Target, a DUF507 family protein from a Candidatus Lokiarchaeota archaeon: MVNFENIRSELEGNNEWKRSLAISKVDKAINEDKKIEEEIFDLFPDLLFDLSDGVDEFNVKGVIIKYLNNQDDENIKREVYEKLETRMEAWKEKEQKENIERKRKLIRDIKRLTSPL

Starting antibody Fv: VH: DVQLQESGPSLVKPSQTLSLTCSVTGDKITKFHWSWIRKFPGNRLEYMGFVRNDGRTYYNPSLKSRISITRDTSKNQYYLDLNSVTTEDTATYYCANARGRYWGQGTLVTVSA VL: DIVLTQSPATLSVTPGNSVSLSCRASQSVEQRLHWYQQKSHESPRLLIKYATQRASGIPSRFSGSGSGTDFTLSINSVETEDFGMYFCQQDFTHLLTFGGGTKLEIK

The predicted pose of the binder on its target:
């Protein structure tokens, strides 16, 4: 069993190296079909907008996609999409156009790969 | 745990409307997209359509003038109405969530004079 | 409409041997290709979702591969309970479609 207390504190902390490692641990766990606690998952939509490293963004996108694809409740997907769009609108006001386009693609991929229905 | 059960007539006359009910227990139907699928003799599957968790519907174009999928959230049920049936509509009908995790047991409907 | 063509129509195999089932889409469905098993007198059972992901409770001998138009379901060391029909299904569009199926039978 993965120790979720350590992972949560690393994800919430300000140490970028520990946060990147924690993201990788969650990504590995979900790829091994281990359940991710809702409390841990809830940090990931926000993390997408707190990161500047492309590898971390790709891993966060992957965790969101896999988690949502394991959810039976379609309303959870809609709630996550709304949160991502709200964060995107606030985040983009101070960002460069190239970064905005890259982040838009991450959100489009999440939506396309989790709920085209 | 989510369980689905089809109910309705097993025999319908040509030109009549085939009406089926899917009763859902174990969770609220407003959480899922819900579909009707049928299996013809010869093991061919046809996706008939689905209703989204928000109530919007999408139908197979081959059935669009004849099909209606509706739901009653207070009864936790959703329904299939297929108008103007012919013997070619004879099939086993399944209710399922649109993601395909939950299925009813299926009900054979024969269209015969 | 997106047509899914499954081959072969029938596949005879001795238990313990491995097999691969093919599904080809008439246009790209990206990874929106899913695999179902249906045994006699049972409802369909989801095996593989999104081309490669095993559904909950599905044995590791089942695996999926492919993207775009060409997809494969592989069964490593077929067991006697695996015989039955196998269908691919796409949900890339709001018109969901099934393949014609492959019957897996004992040789």
């Amino acid at each position: 069993m993965v120790n979720f207390e350590n992972i949560r504190s690393e994800l919430e902390g300000n140490n970028e190296w520990k946060r990147s490692l924690a993201i990788s641990k969650v990504d590995k766990a979900i790829n091994e079909d281990k359940k991710i606690e809702e409390e841990i998952f809830d940090l990931f939509p926000d993390l997408l907008f707190d990161l500047s490293d492309g590898v971390d963004e790709f891993n966060v996108k992957g965790v969101i996609i896999k988690y949502l694809n394991n959810q039976d409740d379609e309303n959870i997907k809609r709630e996550v999409y709304e949160k991502l769009e709200t964060r995107m609108e606030a985040w983009k006001e101070k960002e460069q156009k190239e970064n905005i386009e890259r982040k838009r693609k991450l959100i489009r991929d999440i939506k396309r790969l989790t709920s085209p229905l | 745990d989510v369980q689905l059960q089809e109910s309705g007539p097993s025999l319908v006359k040509p030109s009549q409307t085939l009406s089926l009910t899917c009763s859902v227990t174990g969770d609220k139907i407003t959480k899922f997209h819900w579909s009707w699928i049928r299996k013809f003799p010869g093991n061919r599957l046809e996706y008939m359509g689905f209703v989204r968790n928000d109530g919007r519907t999408y139908y197979n174009p081959s059935l669009k003038s004849r099909i209606s999928i509706t739901r009653d959230t207070s009864k936790n049920q959703y329904y299939l109405d297929l108008n103007s049936v012919t013997t070619e509509d004879t099939a086993t009908y399944y209710c399922a969530n649109a993601r395909g995790r939950y299925w009813g047991q299926g009900t054979l409907v024969t269209v015969s004079a | 409409d997106i047509v899914l063509t499954q081959s072969p129509a029938t596949l005879s195999v001795t238990p313990g041997n491995s097999v691969s089932l093919s599904c080809r889409a008439s246009q790209s469905v990206e990874q929106r290709l899913h695999w179902y098993q249906q045994k006699s007198h049972e409802s369909p059972r989801l095996l593989i979702k999104y081309a490669t992901q095993r559904a909950s409770g599905i044995p590791s001998r089942f695996s999926g591969s492919g993207s775009g138009t060409d997809f494969t379901l592989s069964i490593n060391s077929v067991e006697t309970e695996d015989f039955g029909m196998y269908f691919c299904q796409q949900d890339f569009t709001h018109l969901l479609t099934f393949g014609g199926g492959t019957k897996l039978e004992i040789k």

The site spans the target's acidic Asp72–Glu74 stretch, its flanking asparagines, and the C-terminal tail from Arg112 to Leu117. Antibody residues are marked VH or VL, unmarked residues are the target's, and numbering is sequential along each chain. All structures and binding effects here are computed, not observed. Each mutant is compared with the parent, the best design so far.

## Mutant 1

VH Phe32 rests against Asp72, while VH Asn53 touches Glu74 and hydrogen-bonds to Asn75. Does VH Phe32Leu + VH Asn53Arg raise, lower or preserve binding?

Prediction: It lowers it sharply. No reliable pose emerges to show which swap is responsible.

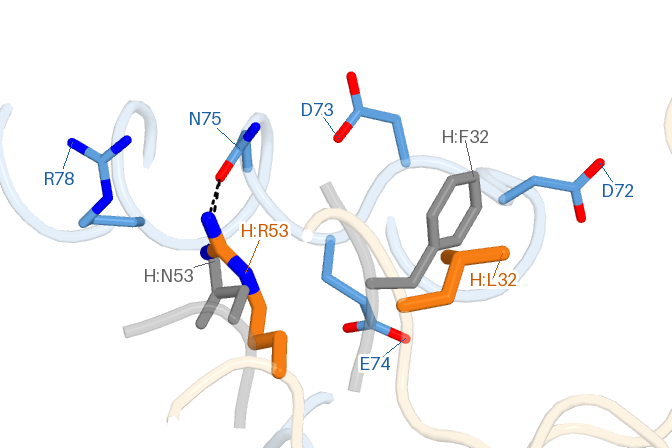
VH Asn53Arg + VH Phe32Leu near Asp72, Glu74 and Asn75, with old side chains gray, new ones orange and target residues blue. Here and below, any dashes link polar atoms that lie close in one sampled model; only those that persist from model to model count as bonds in the text.

## Mutant 2

VH Thr30 hydrogen-bonds through its backbone to Asn75. VH Arg99 salt-bridges Glu74 and contacts Thr114 and Leu117. Does VH Thr30Ser + VH Arg99His make binding less effective?

Prediction: Yes, less effective. Histidine only hydrogen-bonds to Glu74, and serine grazes Asn75. Losing these contacts with little compensation may explain the decline.

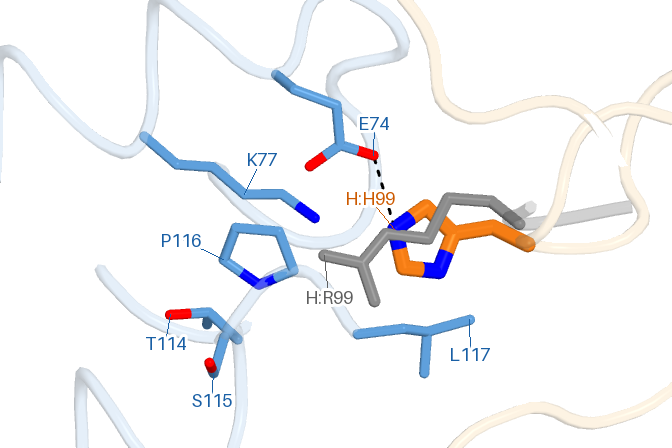
VH Arg99His near Glu74, Thr114 and Leu117.

## Mutant 3

VH Asn53 contacts Glu74 and Asn75, and VL Leu96 brushes Leu117. Does VH Asn53Arg + VL Leu96Tyr cost any binding?

Prediction: Yes, a great deal. The complex becomes uncertain. VH Arg53 is shared with the first mutant, making its bulk a suspect, though it is not isolated.

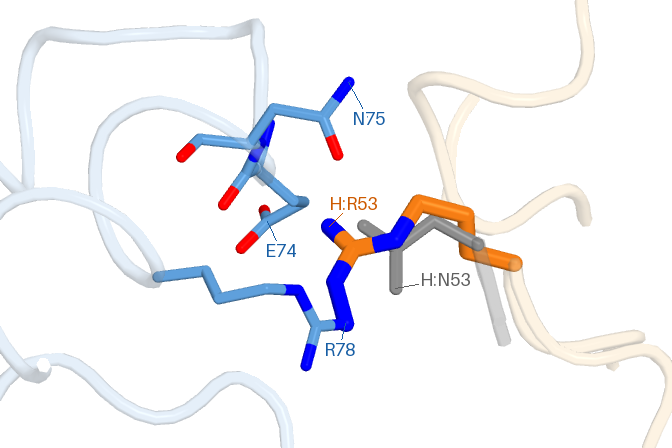
VH Asn53Arg near Glu74, Asn75 and Arg78.

## Mutant 4

VH Asn53 hydrogen-bonds to Asn75 and VH Tyr102 to Asp72, while VL Leu96 skims Leu117. Does VH Asn53Gly + VH Tyr102Glu + VL Leu96Ile retain less affinity than the parent?

Prediction: Yes, far less, with no dependable pose. Glycine removes a hydrogen-bonding side chain, and glutamate may repel Asp72.

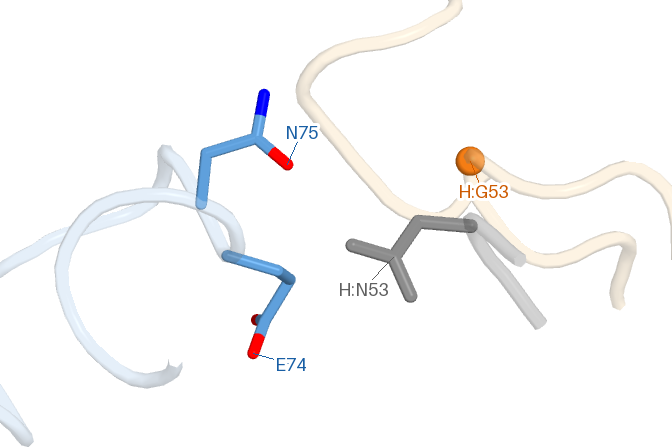
VH Asn53Gly near Glu74 and Asn75.

## Mutant 5

VH Arg101 salt-bridges Asp72, and VL Glu30 pairs with Arg112. Does VH Arg101Asp + VL Glu30Leu leave affinity intact?

Prediction: No, it drops steeply. The antibody cannot be placed reliably. Neither replacement can keep its salt bridge, and aspartate probably repels Asp72.

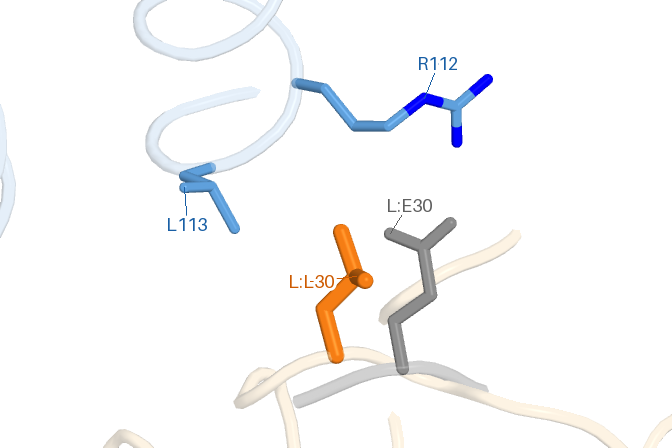
VL Glu30Leu near Arg112 and Leu113.

## Mutant 6

VL Tyr50 hydrogen-bonds to Asn69, and VL Asp91 grazes Pro116 and Leu117. Does VL Tyr50Trp + VL Asp91Gly raise, lower or preserve binding?

Prediction: It roughly preserves it, and the parent stays. Tryptophan lies against Asn69 without the hydrogen bond, suggesting that a ring suffices.

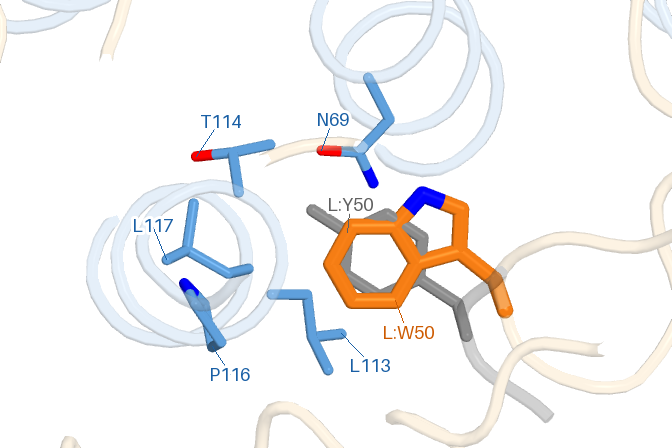
VL Tyr50Trp near Asn69, Leu113 and Thr114.

## Mutant 7

VH Tyr102 hydrogen-bonds to Asp72, and VL Lys49 to Asn70 and the Asn69 backbone. Does VH Tyr102His + VL Lys49Asn make binding less effective?

Prediction: No, about equally effective, so the parent remains. Asparagine keeps the backbone bond, while histidine hardly reaches Asp72. New contacts elsewhere may compensate.

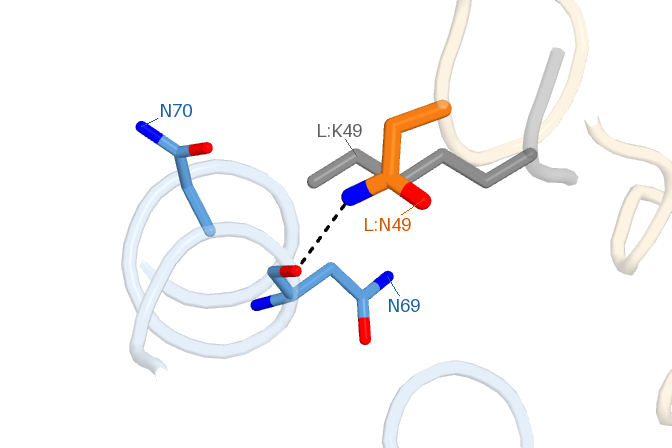
VL Lys49Asn near Asn69 and Asn70.

## Mutant 8

VH His33 and VH Arg99 both contact Glu74 and Leu117. Does VH His33Phe + VH Arg99Tyr cost any binding?

Prediction: No, binding roughly holds, and the parent stays. Phenylalanine adds Pro116, and tyrosine hydrogen-bonds to Glu74 and the Leu117 backbone. Bonds to Asn75 disappear, perhaps offsetting these gains.

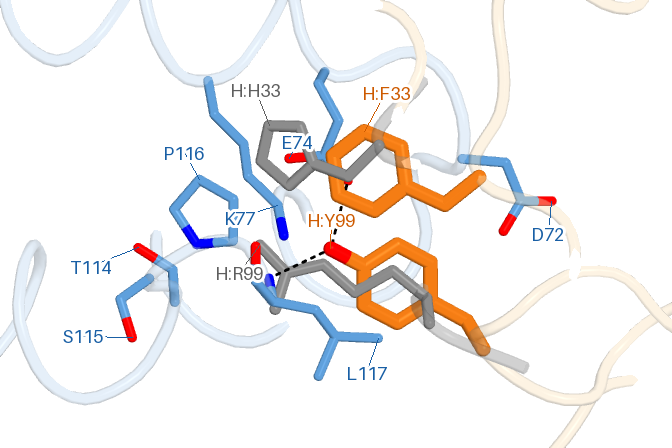
VH Arg99Tyr + VH His33Phe near Glu74, Pro116 and Leu117.

## Mutant 9

VH Phe50 sits against Leu117, and VH Tyr102 against Asp72. Does VH Phe50Leu + VH Tyr102Ser retain less affinity?

Prediction: No, about the same, and neither swap is kept. Leucine still meets Leu117. Serine makes no lasting contact, suggesting that this tyrosine is dispensable.

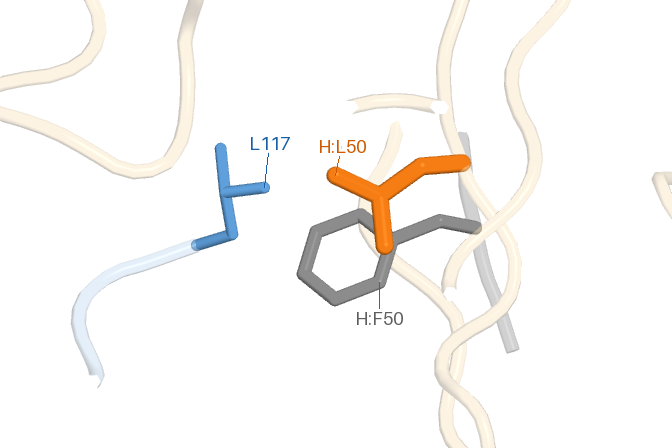
VH Phe50Leu near Leu117.

## Mutant 10

VH Lys31 touches Asp73 and shares a backbone hydrogen bond with Glu74, which VH Arg99 salt-bridges. Does VH Lys31Asn + VH Arg99Ser leave affinity intact?

Prediction: No, it falls sharply, leaving no convincing pose. Removing two positive charges together beside the acidic stretch may be responsible.

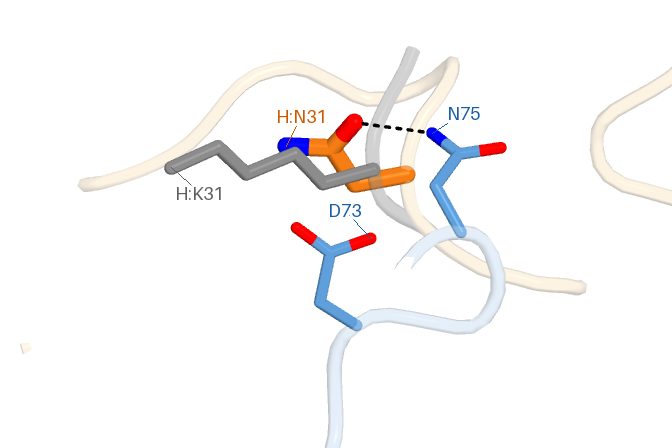
VH Lys31Asn near Asp73 and Asn75.

## Mutant 11

VH Lys31 lies against Asp73, and VH Ala98 scarcely reaches Leu117. Does VH Lys31Ser + VH Ala98Gly raise, lower or preserve binding?

Prediction: It lowers it greatly, and the pose is unresolved. Losing the lysine is again a plausible cause, though glycine could also loosen CDR-H3.

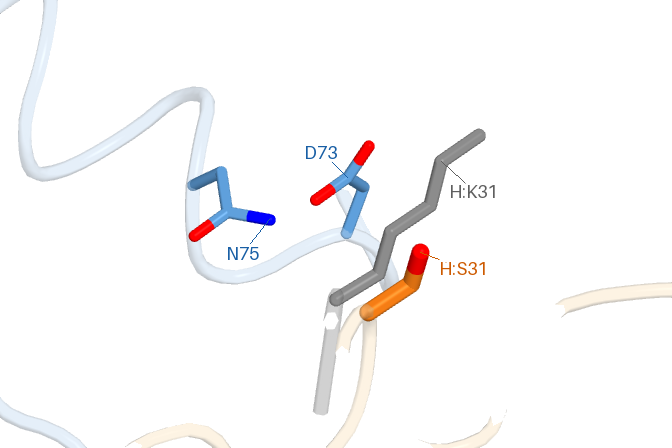
VH Lys31Ser near Asp73 and Asn75.

## Mutant 12

VH Ala98 grazes Leu117, and VL Tyr50 hydrogen-bonds to Asn69. Does VH Ala98Val + VL Tyr50Phe make binding less effective?

Prediction: No, more effective, and this becomes the parent. Valine presses against Leu117, as VL Asp91 now does, while phenylalanine stays against Asn69. Closer packing around the terminal leucine probably helps, though neither swap is tested alone.

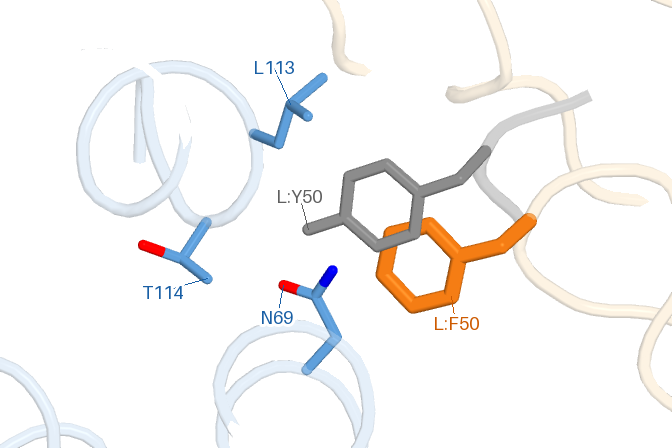
VL Tyr50Phe near Asn69, Leu113 and Thr114.

## Mutant 13

VH Arg99 now bonds to the Asn69 and Gln71 backbones and salt-bridges Glu74, but sits near the positive Lys77. VL Phe92 brushes Pro116. Does VH Arg99Asp + VL Phe92Glu cost any binding?

Prediction: No, it gains binding, and both swaps are kept. The pose shifts, and aspartate only skims Glu74 and Pro116. VL Glu92 pairs with Arg112, and VL Glu30 with Arg108. These bridges, plus relief of repulsion from Lys77, may outweigh the lost contacts.

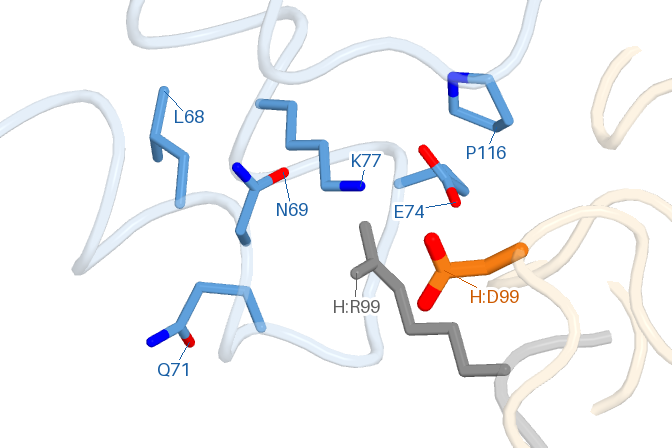
VH Arg99Asp near Asn69, Glu74 and Lys77.

## Mutant 14

VH His33 touches Glu74 and Leu117. VL Arg32 hydrogen-bonds to the backbone at Arg112, Ser115 and Pro116. Does VH His33Arg + VL Arg32His retain less affinity?

Prediction: Yes, far less, with no trustworthy pose. Histidine is probably too short to span the tail's backbone, and the new arginine may crowd Leu117.

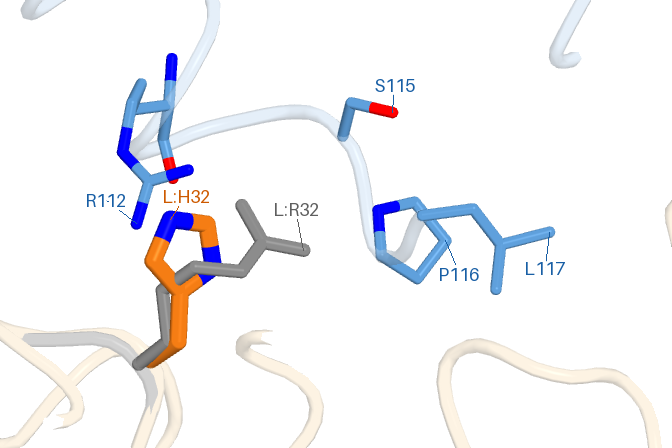
VL Arg32His, laid onto the parent's pose, near Arg112, Ser115 and Pro116.

## Mutant 15

VH Arg52 grazes Leu117. VH Arg101 salt-bridges Asp72 and bonds to the Asn69 and Asn70 backbones. VL Phe50 covers Asn69, Leu113 and Thr114. Does VH Arg52Lys + VH Arg101Tyr + VL Phe50Leu leave affinity intact?

Prediction: No, it drops heavily. Neither VH replacement holds a contact, leucine keeps only Leu113, and VH Tyr102 releases Asp72. As in mutant 5, losing VH Arg101 is a likely contributor.

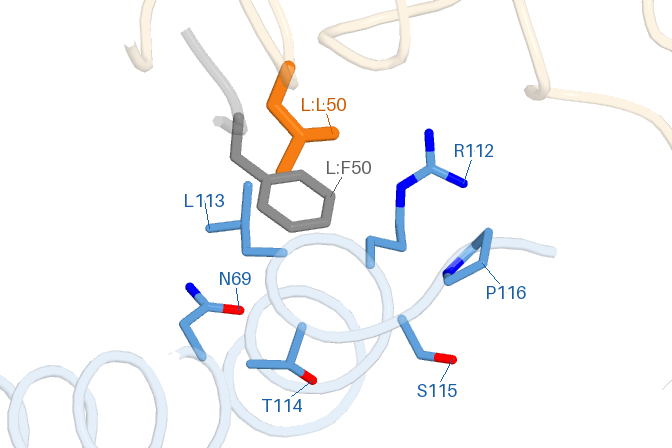
VL Phe50Leu near Asn69, Leu113 and Thr114.

## Mutant 16

VL Gln53 hydrogen-bonds to Asn69, while VL Ser56 has no regular target partner. Does VL Gln53Tyr + VL Ser56Phe raise, lower or preserve binding?

Prediction: It raises it, giving a new parent. Tyrosine lies against Ile65 and Lys66, and phenylalanine against Asp33 and Lys35. The rings probably bury surface that the smaller polar residues leave exposed.

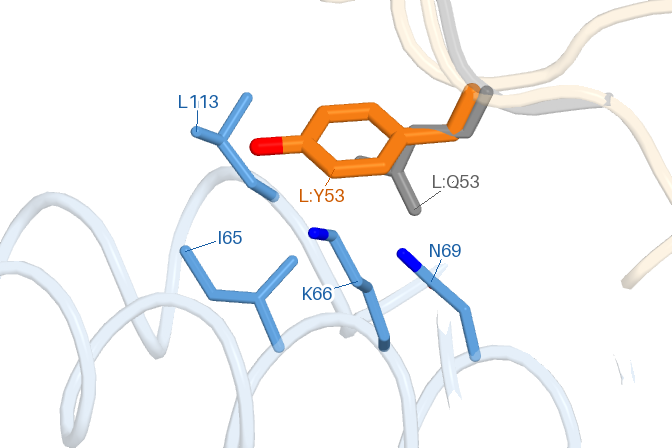
VL Gln53Tyr near Ile65, Lys66 and Asn69.

## Mutant 17

VH Phe32 touches Asp72, VH Arg52 now meets Leu117, and VL Arg54 makes no lasting target contact. Does VH Phe32Met + VH Arg52Trp + VL Arg54Lys make binding less effective?

Prediction: No, more effective, and all three are kept. Methionine and tryptophan retain those partners, while lysine salt-bridges Asp33 and the VL Gly57 backbone bonds to it too. This anchor and a more hydrophobic neighbor for Leu117 may both contribute.

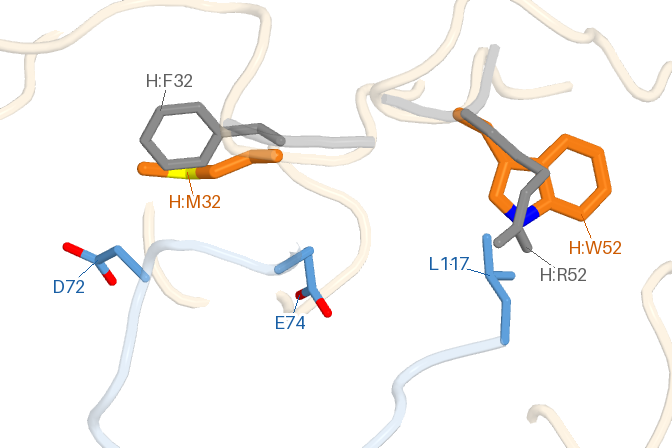
VH Phe32Met + VH Arg52Trp near Asp72, Glu74 and Leu117.

## What does this target want?

Mutant 17 is the best design, predicted to bind far better than the start: VH: DVQLQESGPSLVKPSQTLSLTCSVTGDKITKMHWSWIRKFPGNRLEYMGFVWNDGRTYYNPSLKSRISITRDTSKNQYYLDLNSVTTEDTATYYCANVDGRYWGQGTLVTVSA VL: DIVLTQSPATLSVTPGNSVSLSCRASQSVEQRLHWYQQKSHESPRLLIKFATYKAFGIPSRFSGSGSGTDFTLSINSVETEDFGMYFCQQDETHLLTFGGGTKLEIK

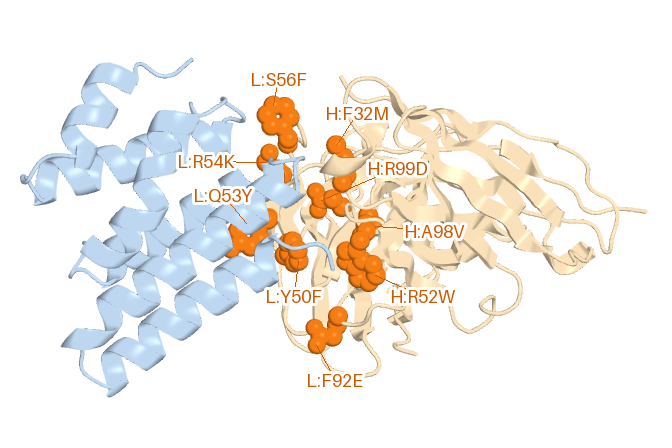
The final complex, with the target pale blue, the antibody pale orange and changed side chains as orange spheres.

The predictions favor surrounding Leu117 with VH His33 and hydrophobic side chains at VH 50, 52 and 98. Aromatic rings at VL 50, 53 and 56 extend the packing across Asn69, Leu113, Ile65 and Asp33.

They also favor locally matched charges: VH Lys31 and VH Arg101 at the acidic stretch, VL Glu30 and VL Glu92 toward Arg108 and Arg112, and VL Lys54 at Asp33. VH Asn53 supplies a hydrogen bond to Asn75, and the long VL Arg32 holds the tail's backbone. VH 99 need not be positive, and VH 102 tolerates histidine or serine.

The predictions argue against replacing VH Lys31, VH Asn53, VH Arg101 or VL Arg32, and against acids at VH 101 or 102. Because every mutant combines swaps, these individual preferences remain inferences.